Nanobody variants against a Bacillaceae HTH HARE-type domain

The nanobody covers a mostly helical surface of an HTH HARE-type domain-containing protein from Bacillaceae. A helix near the N terminus and another late in the sequence, with their adjoining loops, present hydrophobic side chains bordered by charged ones.

Target sequence: MAKKTYAIQLLKMVKDSKKAISYEQAAKSLKASNPQLQDTTKNTLGIKNILERFVEIGTMSKTKAGNYK

Starting nanobody: QVQLVESGGGLVQPGGSLRLSCVASGFSTDPETRRLMGWFRQAPGKEREGLSLISDSPNPFTSYSDSVKGRFTISRDNAKNTVYLQMNSLKPEDTAVYYCVALERSRPISGLYWGQGTQVTVSS

Structure prediction before any mutation:
């Protein structure tokens, strides 16, 4: 149920941020807003995967430091 | 298996309008699968630019890049498995190949798909 909106939440989070954010920061914020999302390495990498898909289609970009904007 | 087919591109004068369509087929029938669909474009020698996204819920989330916000409108017709991009107030810098894109959610996102593209040329 809440999982169906993670991509949208991540998109809004990154686009509303004043600074480029790391996938670890994005994952921390997403888990805080979605208590059912367990704090596991698998879930964190899944969140990174979502961010990378947005980079692939040009919705987001990455800084030299590897942060998302 | 998943197929996205764009249409509606062409040659138009600055200030003109076009409506792009994207017909989708071959997606999972699992009722728990969710899709985020939309458009990106690529002009010669430039990076891909994500333009707009729409969710599949009854009250859909939509988003737009700053470069098209206010000029382009995304919509969908679930009965026809079709997503539209209404493009108004077109400018020469909108000239590009436009691609329909779909993100099919699973754990992690399992699929990113896009079609063959449709050329849009805005020229006086």
């Amino acid at each position: 149920m809440a999982k169906k909106t993670y991509a949208i939440q991540l998109l809004k989070m990154v686009k509303d941020s004043k600074k480029a954010i790391s996938y670890e920061q994005a994952a921390k914020s997403l888990k805080a807003s979605n208590p059912q999302l367990q704090d596991t390495t698998k879930n964190t990498l899944g969140i990174k995967n979502i961010l990378e898909r947005f980079v692939e289609i040009g919705t987001m970009s990455k800084t030299k430091a590897g942060n998302y904007k | 298996q998943v197929q996205l087919v764009e249409s509606g591109g062409g040659l138009v004068q600055p200030g003109g309008s076009l409506r792009l369509s994207c017909v989708a087929s071959g997606f999972s029938t699992d009722p728990e699968t969710r899709r985020l669909m939309g458009w990106f474009r690529q002009a010669p020698g430039k990076e891909r630019e994500g333009l707009s996204l729409i969710s599949d819920s009854p009250n859909p989330f939509t988003s737009y890049s700053d470069s098209v916000k206010g000029r382009f409108t995304i919509s969908r017709d679930n009965a026809k498995n079709t997503v539209y991009l209404q493009m108004n107030s077109l400018k020469p810098e909108d000239t590009a190949v436009y691609y329909c894109v779909a993100l099919e959610r699973s754990r992690p996102i399992s699929g990113l798909y896009w079609g063959q593209g449709t050329q849009v040329t805005v020229s006086s």

The structures and each swap's effect on binding are computational predictions, not measurements. Residues are numbered sequentially along each chain, without an antibody numbering scheme.

The first candidate is Leu53→Phe/Leu112→Asp. In the starting binder, Leu53 of CDR2 rests on target Phe54, and Leu112 of CDR3 lies against target Arg53, Glu56 and Ile57. The pair is strongly disfavored by the calculation, and no reliable pose emerges. Crowding by the ring or repulsion between aspartate and target Glu56 could be responsible.

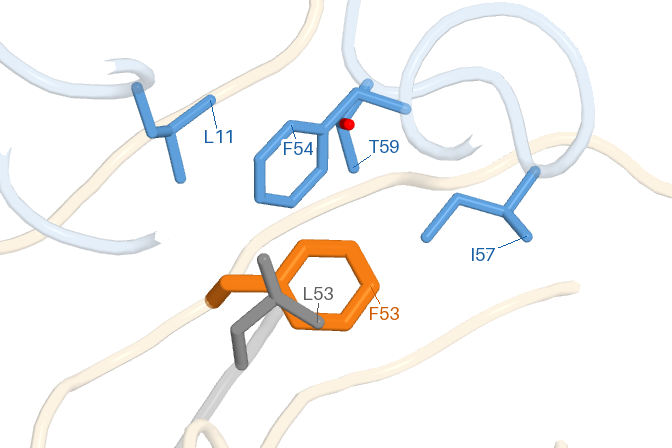
Leu53→Phe beside target Phe54 and Ile57, with the old side chain gray, the new one orange and target residues blue. Here and below, any dashes link polar atoms that lie close in one sampled model; the description keeps to bonds found in a majority of the models.

Pro108→Val changes a CDR3 residue that only grazes target Gly46. The calculation strongly disfavors it and cannot place the binder with confidence. So slight a contact does not explain the result, though proline may help shape this version of the loop.

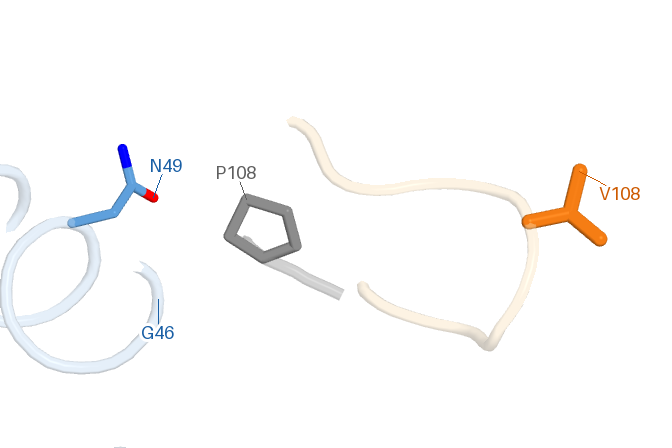
Pro108→Val laid onto the earlier pose, near target Gly46 and Asn49.

Arg105→Tyr/Gly111→Ala alters two CDR3 residues with no steady hold on the target. This candidate is strongly favored and becomes the current lead. Tyr105 hydrogen-bonds to target Thr5 and lies against Thr5 and Ala7, Ala111 brushes target Arg53, and Pro108 now reaches target Lys42. The ring plausibly extends the interface while alanine may steady the loop, but their contributions cannot be separated here.

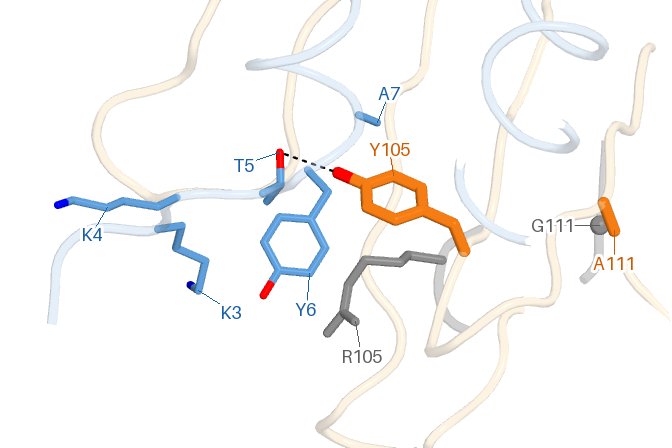
Arg105→Tyr/Gly111→Ala with target Thr5, Tyr6 and Ala7.

Leu36→Val shortens a CDR1 side chain that spans target Ile8 and Phe54. It is heavily disfavored, leaving no dependable pose. Valine is probably too short to bridge these hydrophobic residues, which sit on different helices.

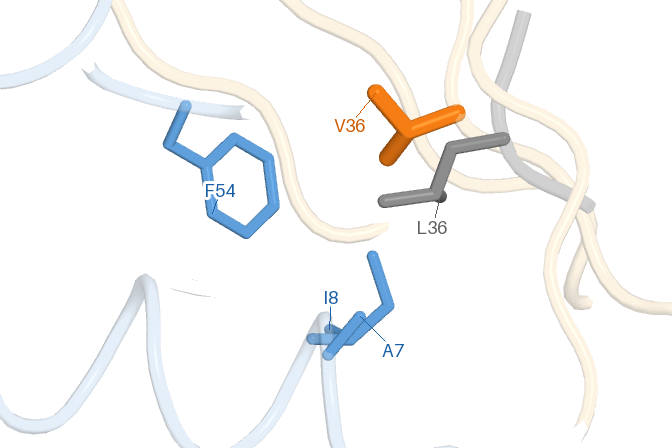
Leu36→Val near target Ala7, Ile8 and Phe54.

Phe61→Tyr/Tyr105→Phe adds a hydroxyl to the CDR2 ring that covers target Ile8, Leu11 and Lys12, and removes one from the ring on target Thr5 and Ala7. The calculation is about indifferent, so the current lead stays. Tyr61 keeps the same partners, while Phe105 loses the hydrogen bond and touches target Ala7 and Ile50. Binder Leu103 and Leu112 lose contact with target Phe54 and Arg53, respectively. Unless the swaps offset each other, the rings seem to matter more than the hydroxyls.

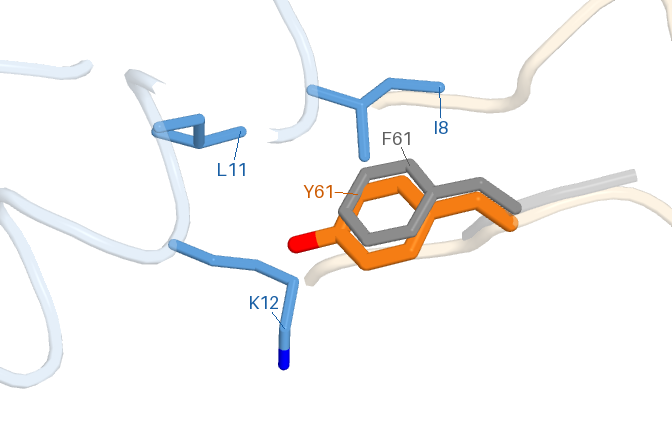
Phe61→Tyr against target Ile8, Leu11 and Lys12.

Tyr105→Ala/Pro108→Asn replaces the ring on target Thr5 and Ala7 along with the proline on target Lys42. The combination is disfavored. Asn108 still meets the lysine, but Ala105 has no steady partner. Loss of the ring is the likelier cost, although the asparagine may contribute.

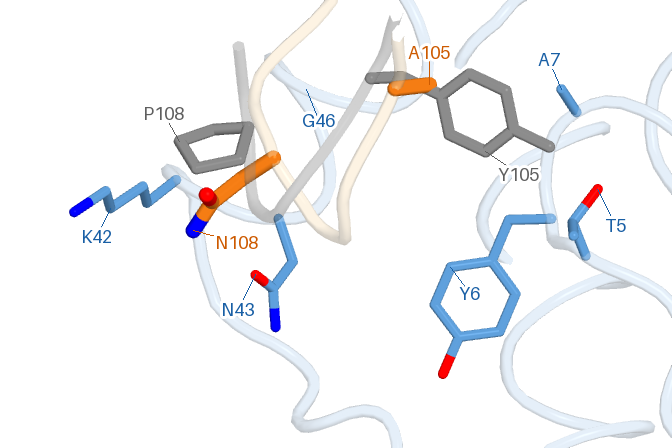
Tyr105→Ala/Pro108→Asn with target Thr5, Ala7 and Lys42.

Leu112→Tyr puts an aromatic ring where leucine meets target Arg53, Glu56 and Ile57. The calculation disfavors it by a wide margin. Tyrosine keeps those partners and adds a hydrogen bond to Glu56, but binder Leu103 comes away from target Arg53. The larger side chain may disturb nearby packing by more than the new bond repays.

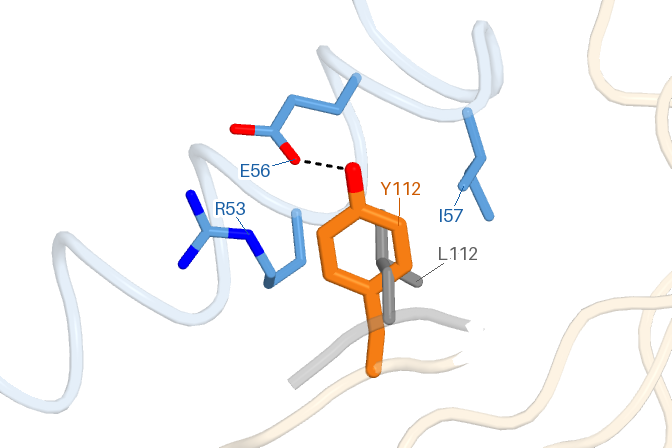
Leu112→Tyr beside target Arg53, Glu56 and Ile57.

Phe61→Trp enlarges the ring lying on target Ile8, Leu11 and Lys12. This swap is strongly disfavored. Tryptophan retains Ile8 and Leu11 but loses Lys12, suggesting that its fused rings fit this helix face less well than a single ring.

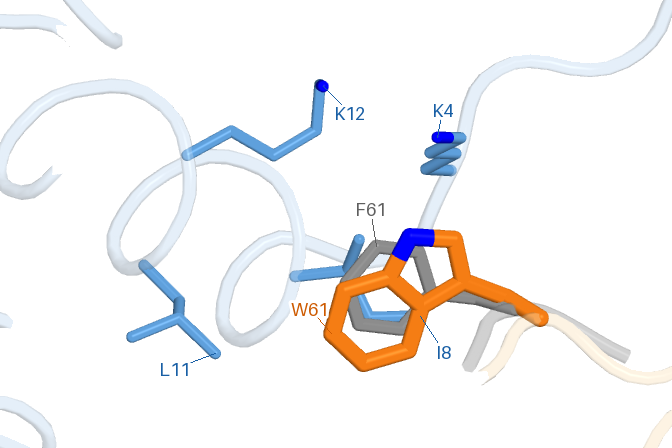
Phe61→Trp near target Ile8, Leu11 and Lys12.

In Pro58→Gln/Leu103→Asp, the CDR2 proline has no steady target contact, while the CDR3 leucine sits on target Arg53 and Phe54. The candidate is strongly disfavored and yields no trustworthy pose. Burying a carboxylate against phenylalanine is probably costly even with arginine nearby, though losing the proline could also alter CDR2.

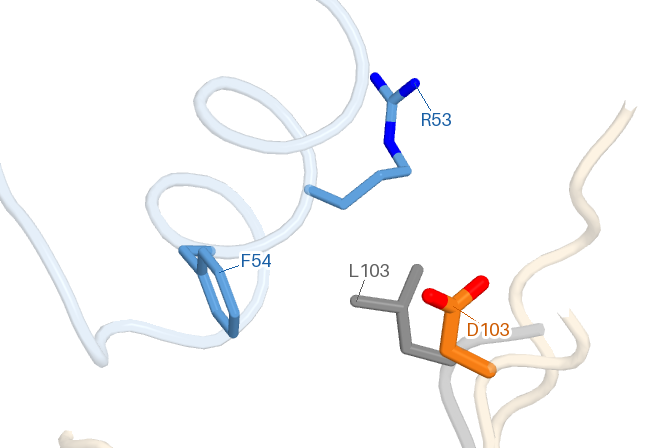
Leu103→Asp laid onto the earlier pose, beside target Arg53 and Phe54.

Ser110→Phe adds bulk where CDR3 lightly touches target Asn49, Ile50 and Arg53. The calculation heavily disfavors the swap. The ring does settle against Ile50 and Arg53, so the contacts offer no clear explanation. The loop may need a small residue this close to the helix.

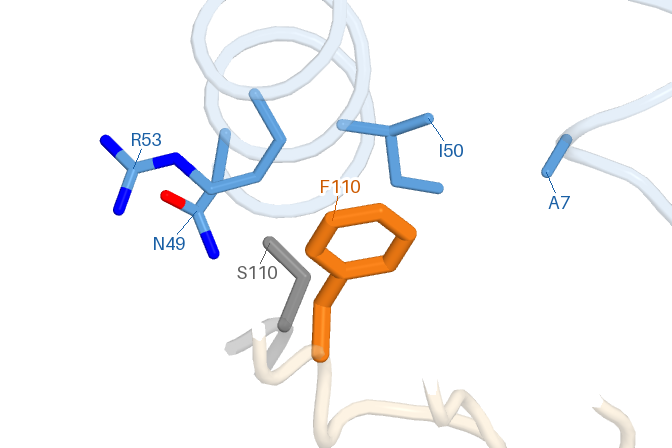
Ser110→Phe near target Asn49, Ile50 and Arg53.

Asp56→Tyr changes a binder CDR2 residue with no lasting target contact. It is disfavored. Tyrosine finds no steady partner either, and the contacts leave the loss unexplained.

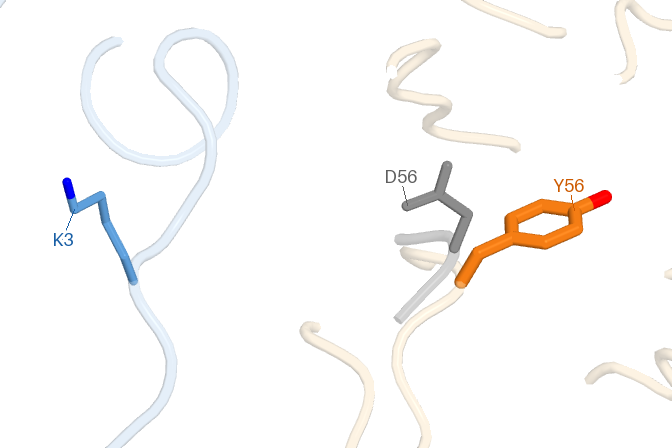
Asp56→Tyr with target Lys3.

Leu53→Trp/Ser57→Asp enlarges the binder leucine on target Phe54 and puts a charge in place of a CDR2 serine that has no steady contact. The pair is strongly disfavored, with no reliable placement of the binder. Tryptophan may overfill the leucine's space, as phenylalanine might have, but neither ring is tested alone.

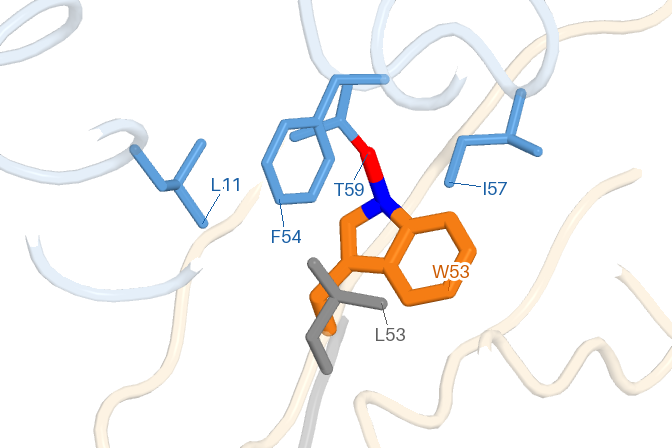
Leu53→Trp near target Leu11, Phe54 and Ile57.

Val101→Met lengthens a CDR3 side chain that rests on target Ile57. The calculation strongly disfavors it. Methionine only skims Ile57, and the framework loses its hydrogen bonds from Arg48 to the backbone of target Glu56 and from Gly50 to the backbones of target Ile57 and Gly58. Binder Tyr105, Arg107 and Ser110 gain contacts with target Ile50, Asn43 and Asn49, respectively. The longer side chain seems to pry the framework away at a cost these gains cannot cover.

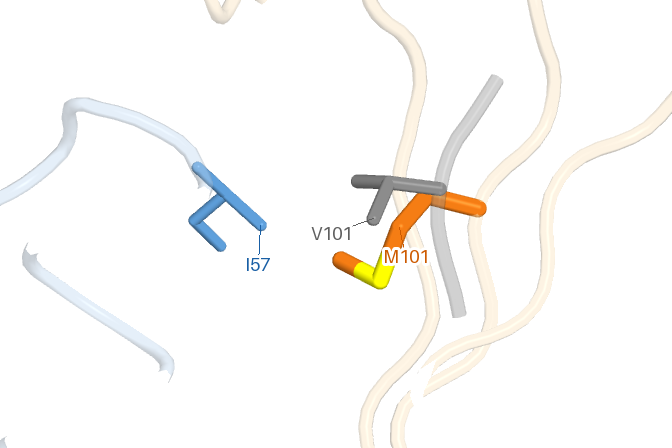
Val101→Met beside target Ile57.

Leu112→Lys brings a positive charge to the position touching target Arg53, Glu56 and Ile57. It is disfavored by a large margin. Lysine forms a salt bridge with Glu56 and stays against Arg53 but gives up Ile57, while binder Tyr105 gains target Ile50. Taken with the tyrosine result, this suggests that leucine's compact hydrophobic fit is worth more than a polar bond to the glutamate.

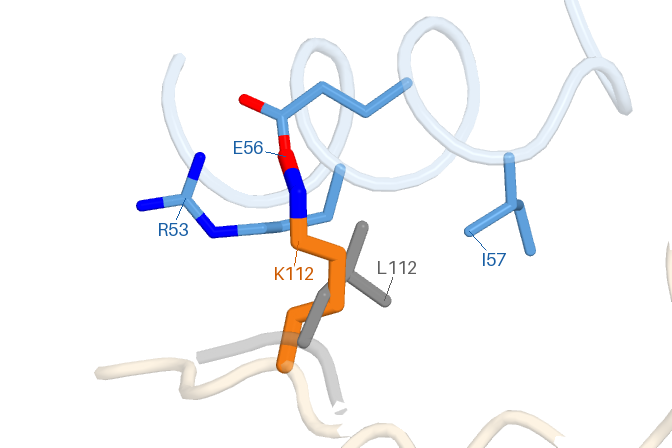
Leu112→Lys with target Arg53, Glu56 and Ile57.

Arg34→Gln removes a charge from CDR1 where it lies against target Lys3 and Thr5. The calculation favors the swap, which joins the current lead. Gln34 touches target Thr5 and Tyr6 and hydrogen-bonds to the Tyr6 backbone. Binder Tyr105 trades target Ala7 for Tyr6 and Gly46, and binder Arg48 gains target Ile57. A neutral polar side chain probably suits the target's lysine-rich N terminus better than another positive charge.

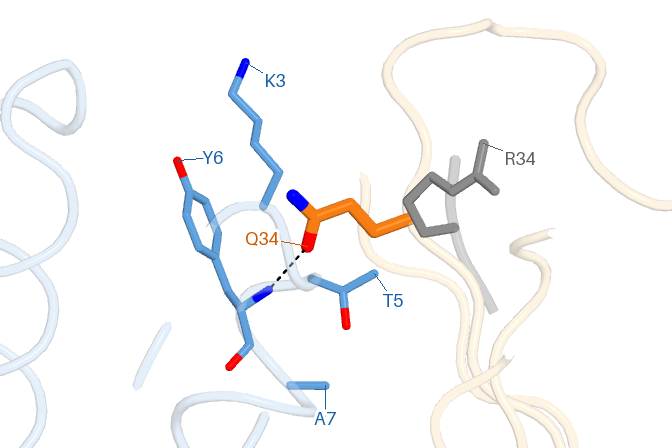
Arg34→Gln near target Lys3, Thr5 and Tyr6.

Arg107→Gly/Pro108→Val changes CDR3 neighbors that touch target Asn43 and Lys42, respectively. The pair is favored and carried forward. Gly107 just brushes target Tyr6 and Ile50, while Val108 nestles among target Tyr6, Asn43, Gly46 and Ile47. Binder Tyr105 settles on target Thr5 and Ala7, Gln34 lets go of target Tyr6, and Arg48 leaves target Ile57. The same valine is strongly disfavored in the starting design, so context matters. Glycine may let the loop turn it toward the target, though the other swaps adopted since could also help.

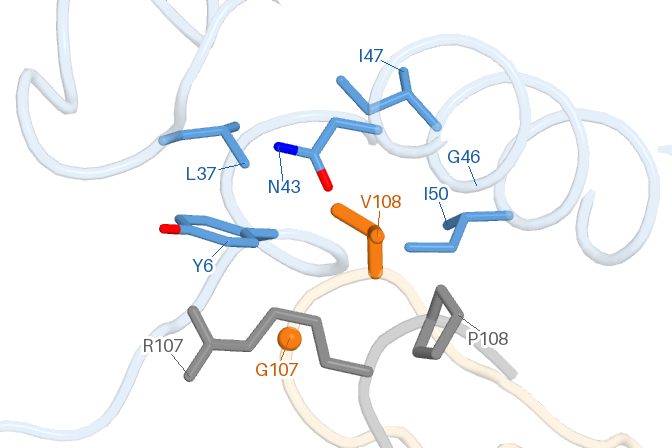
Arg107→Gly/Pro108→Val near target Tyr6, Asn43 and Ile47, with the old binder laid onto the new pose.

Phe61→Met/Val108→Trp replaces the ring on target Ile8, Leu11 and Lys12 and enlarges the valine lodged by target Tyr6 and Ile47. The calculation disfavors this candidate. Trp108 keeps valine's partners, adds target Ile50 and hydrogen-bonds to target Asn43, but Met61 holds only target Ile8. Binder Gln34 and Tyr105 pick up target Lys4, while Tyr105 loses its packing on target Thr5 and Trp114 leaves target Glu56. Poorer coverage by methionine may outweigh the gains, but either swap could be at fault.

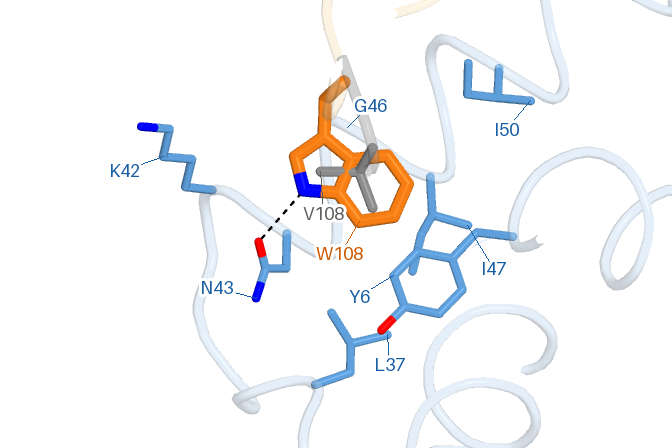
Val108→Trp among target Tyr6, Asn43, Ile47 and Ile50.

Leu53→Lys places a charge at the binder position resting on target Phe54. It is strongly disfavored. The pose shifts, with lysine lying on target Ile57 and Thr59 and binder Leu36 moving from target Ile8 to Ile57. The framework's hydrogen bonds to target Glu56 and Ile57 break. This hydrophobic spot apparently cannot accommodate a long, charged side chain.

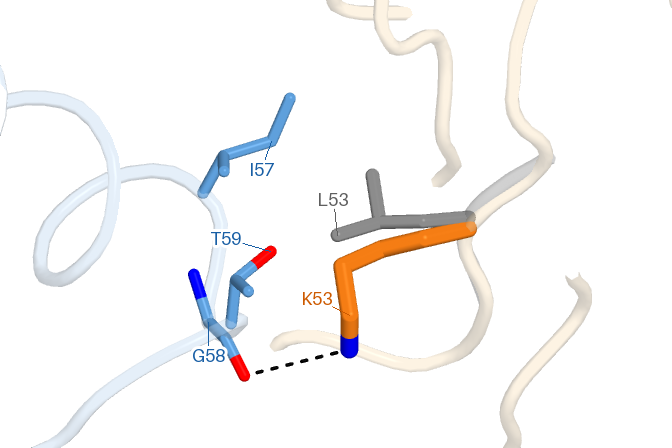
Leu53→Lys near target Ile57, Gly58 and Thr59, with the old binder laid onto the new pose.

Phe61→Leu/Ser110→Trp exchanges the ring on target Ile8, Leu11 and Lys12 together with the serine, which now hydrogen-bonds to target Arg53. The calculation heavily disfavors the pair and finds no convincing pose. Excess bulk at binder position 110 would agree with the phenylalanine result there, although losing the ring at 61 may add to the cost.

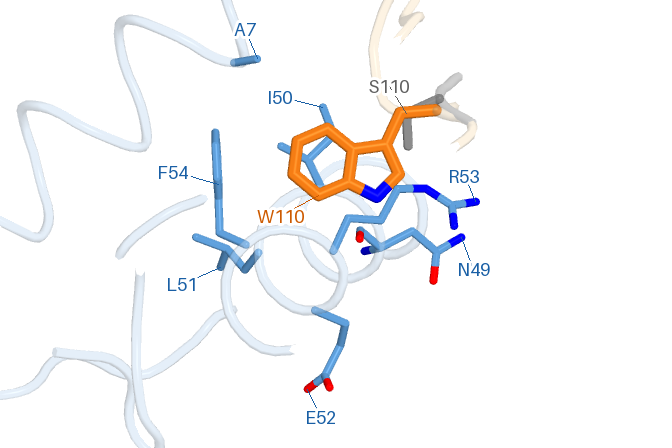
Ser110→Trp laid onto the earlier pose, near target Asn49, Ile50 and Arg53.

The best design overall carries Arg34→Gln/Arg105→Tyr/Arg107→Gly/Pro108→Val/Gly111→Ala. It is strongly favored over the start, and its interface is predicted with confidence.

Final nanobody: QVQLVESGGGLVQPGGSLRLSCVASGFSTDPETQRLMGWFRQAPGKEREGLSLISDSPNPFTSYSDSVKGRFTISRDNAKNTVYLQMNSLKPEDTAVYYCVALEYSGVISALYWGQGTQVTVSS

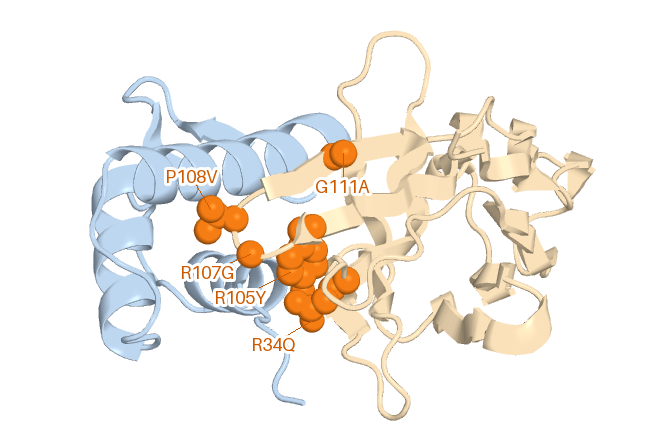
The whole final complex, with the target pale blue, the binder pale orange and side chains that differ from the start as orange spheres.

The predictions favor a binder that surrounds target Phe54 and Ile57 with closely sized aliphatic side chains: leucines at 36, 53, 103 and 112, and valine at 101. The framework supports this core, with Phe40 on target Ile57, Trp114 on target Glu56, and Arg48 and Gly50 hydrogen-bonded to the target backbone from Glu56 to Gly58. Along the target's N-terminal region, the predictions favor single aromatic rings at binder positions 61 and 105, and neutral glutamine over arginine at 34. In CDR3, they favor Val108 against target Tyr6 and Ile47 when it comes with Gly107, and a small serine at 110 beside target Arg53.

The calculations argue against putting charge into the hydrophobic core, shortening binder Leu36, or adding substantial bulk at binder positions 61, 101, 110 and 112, and probably 53. In these models, an added hydrogen bond or salt bridge does not make up for disturbed core packing.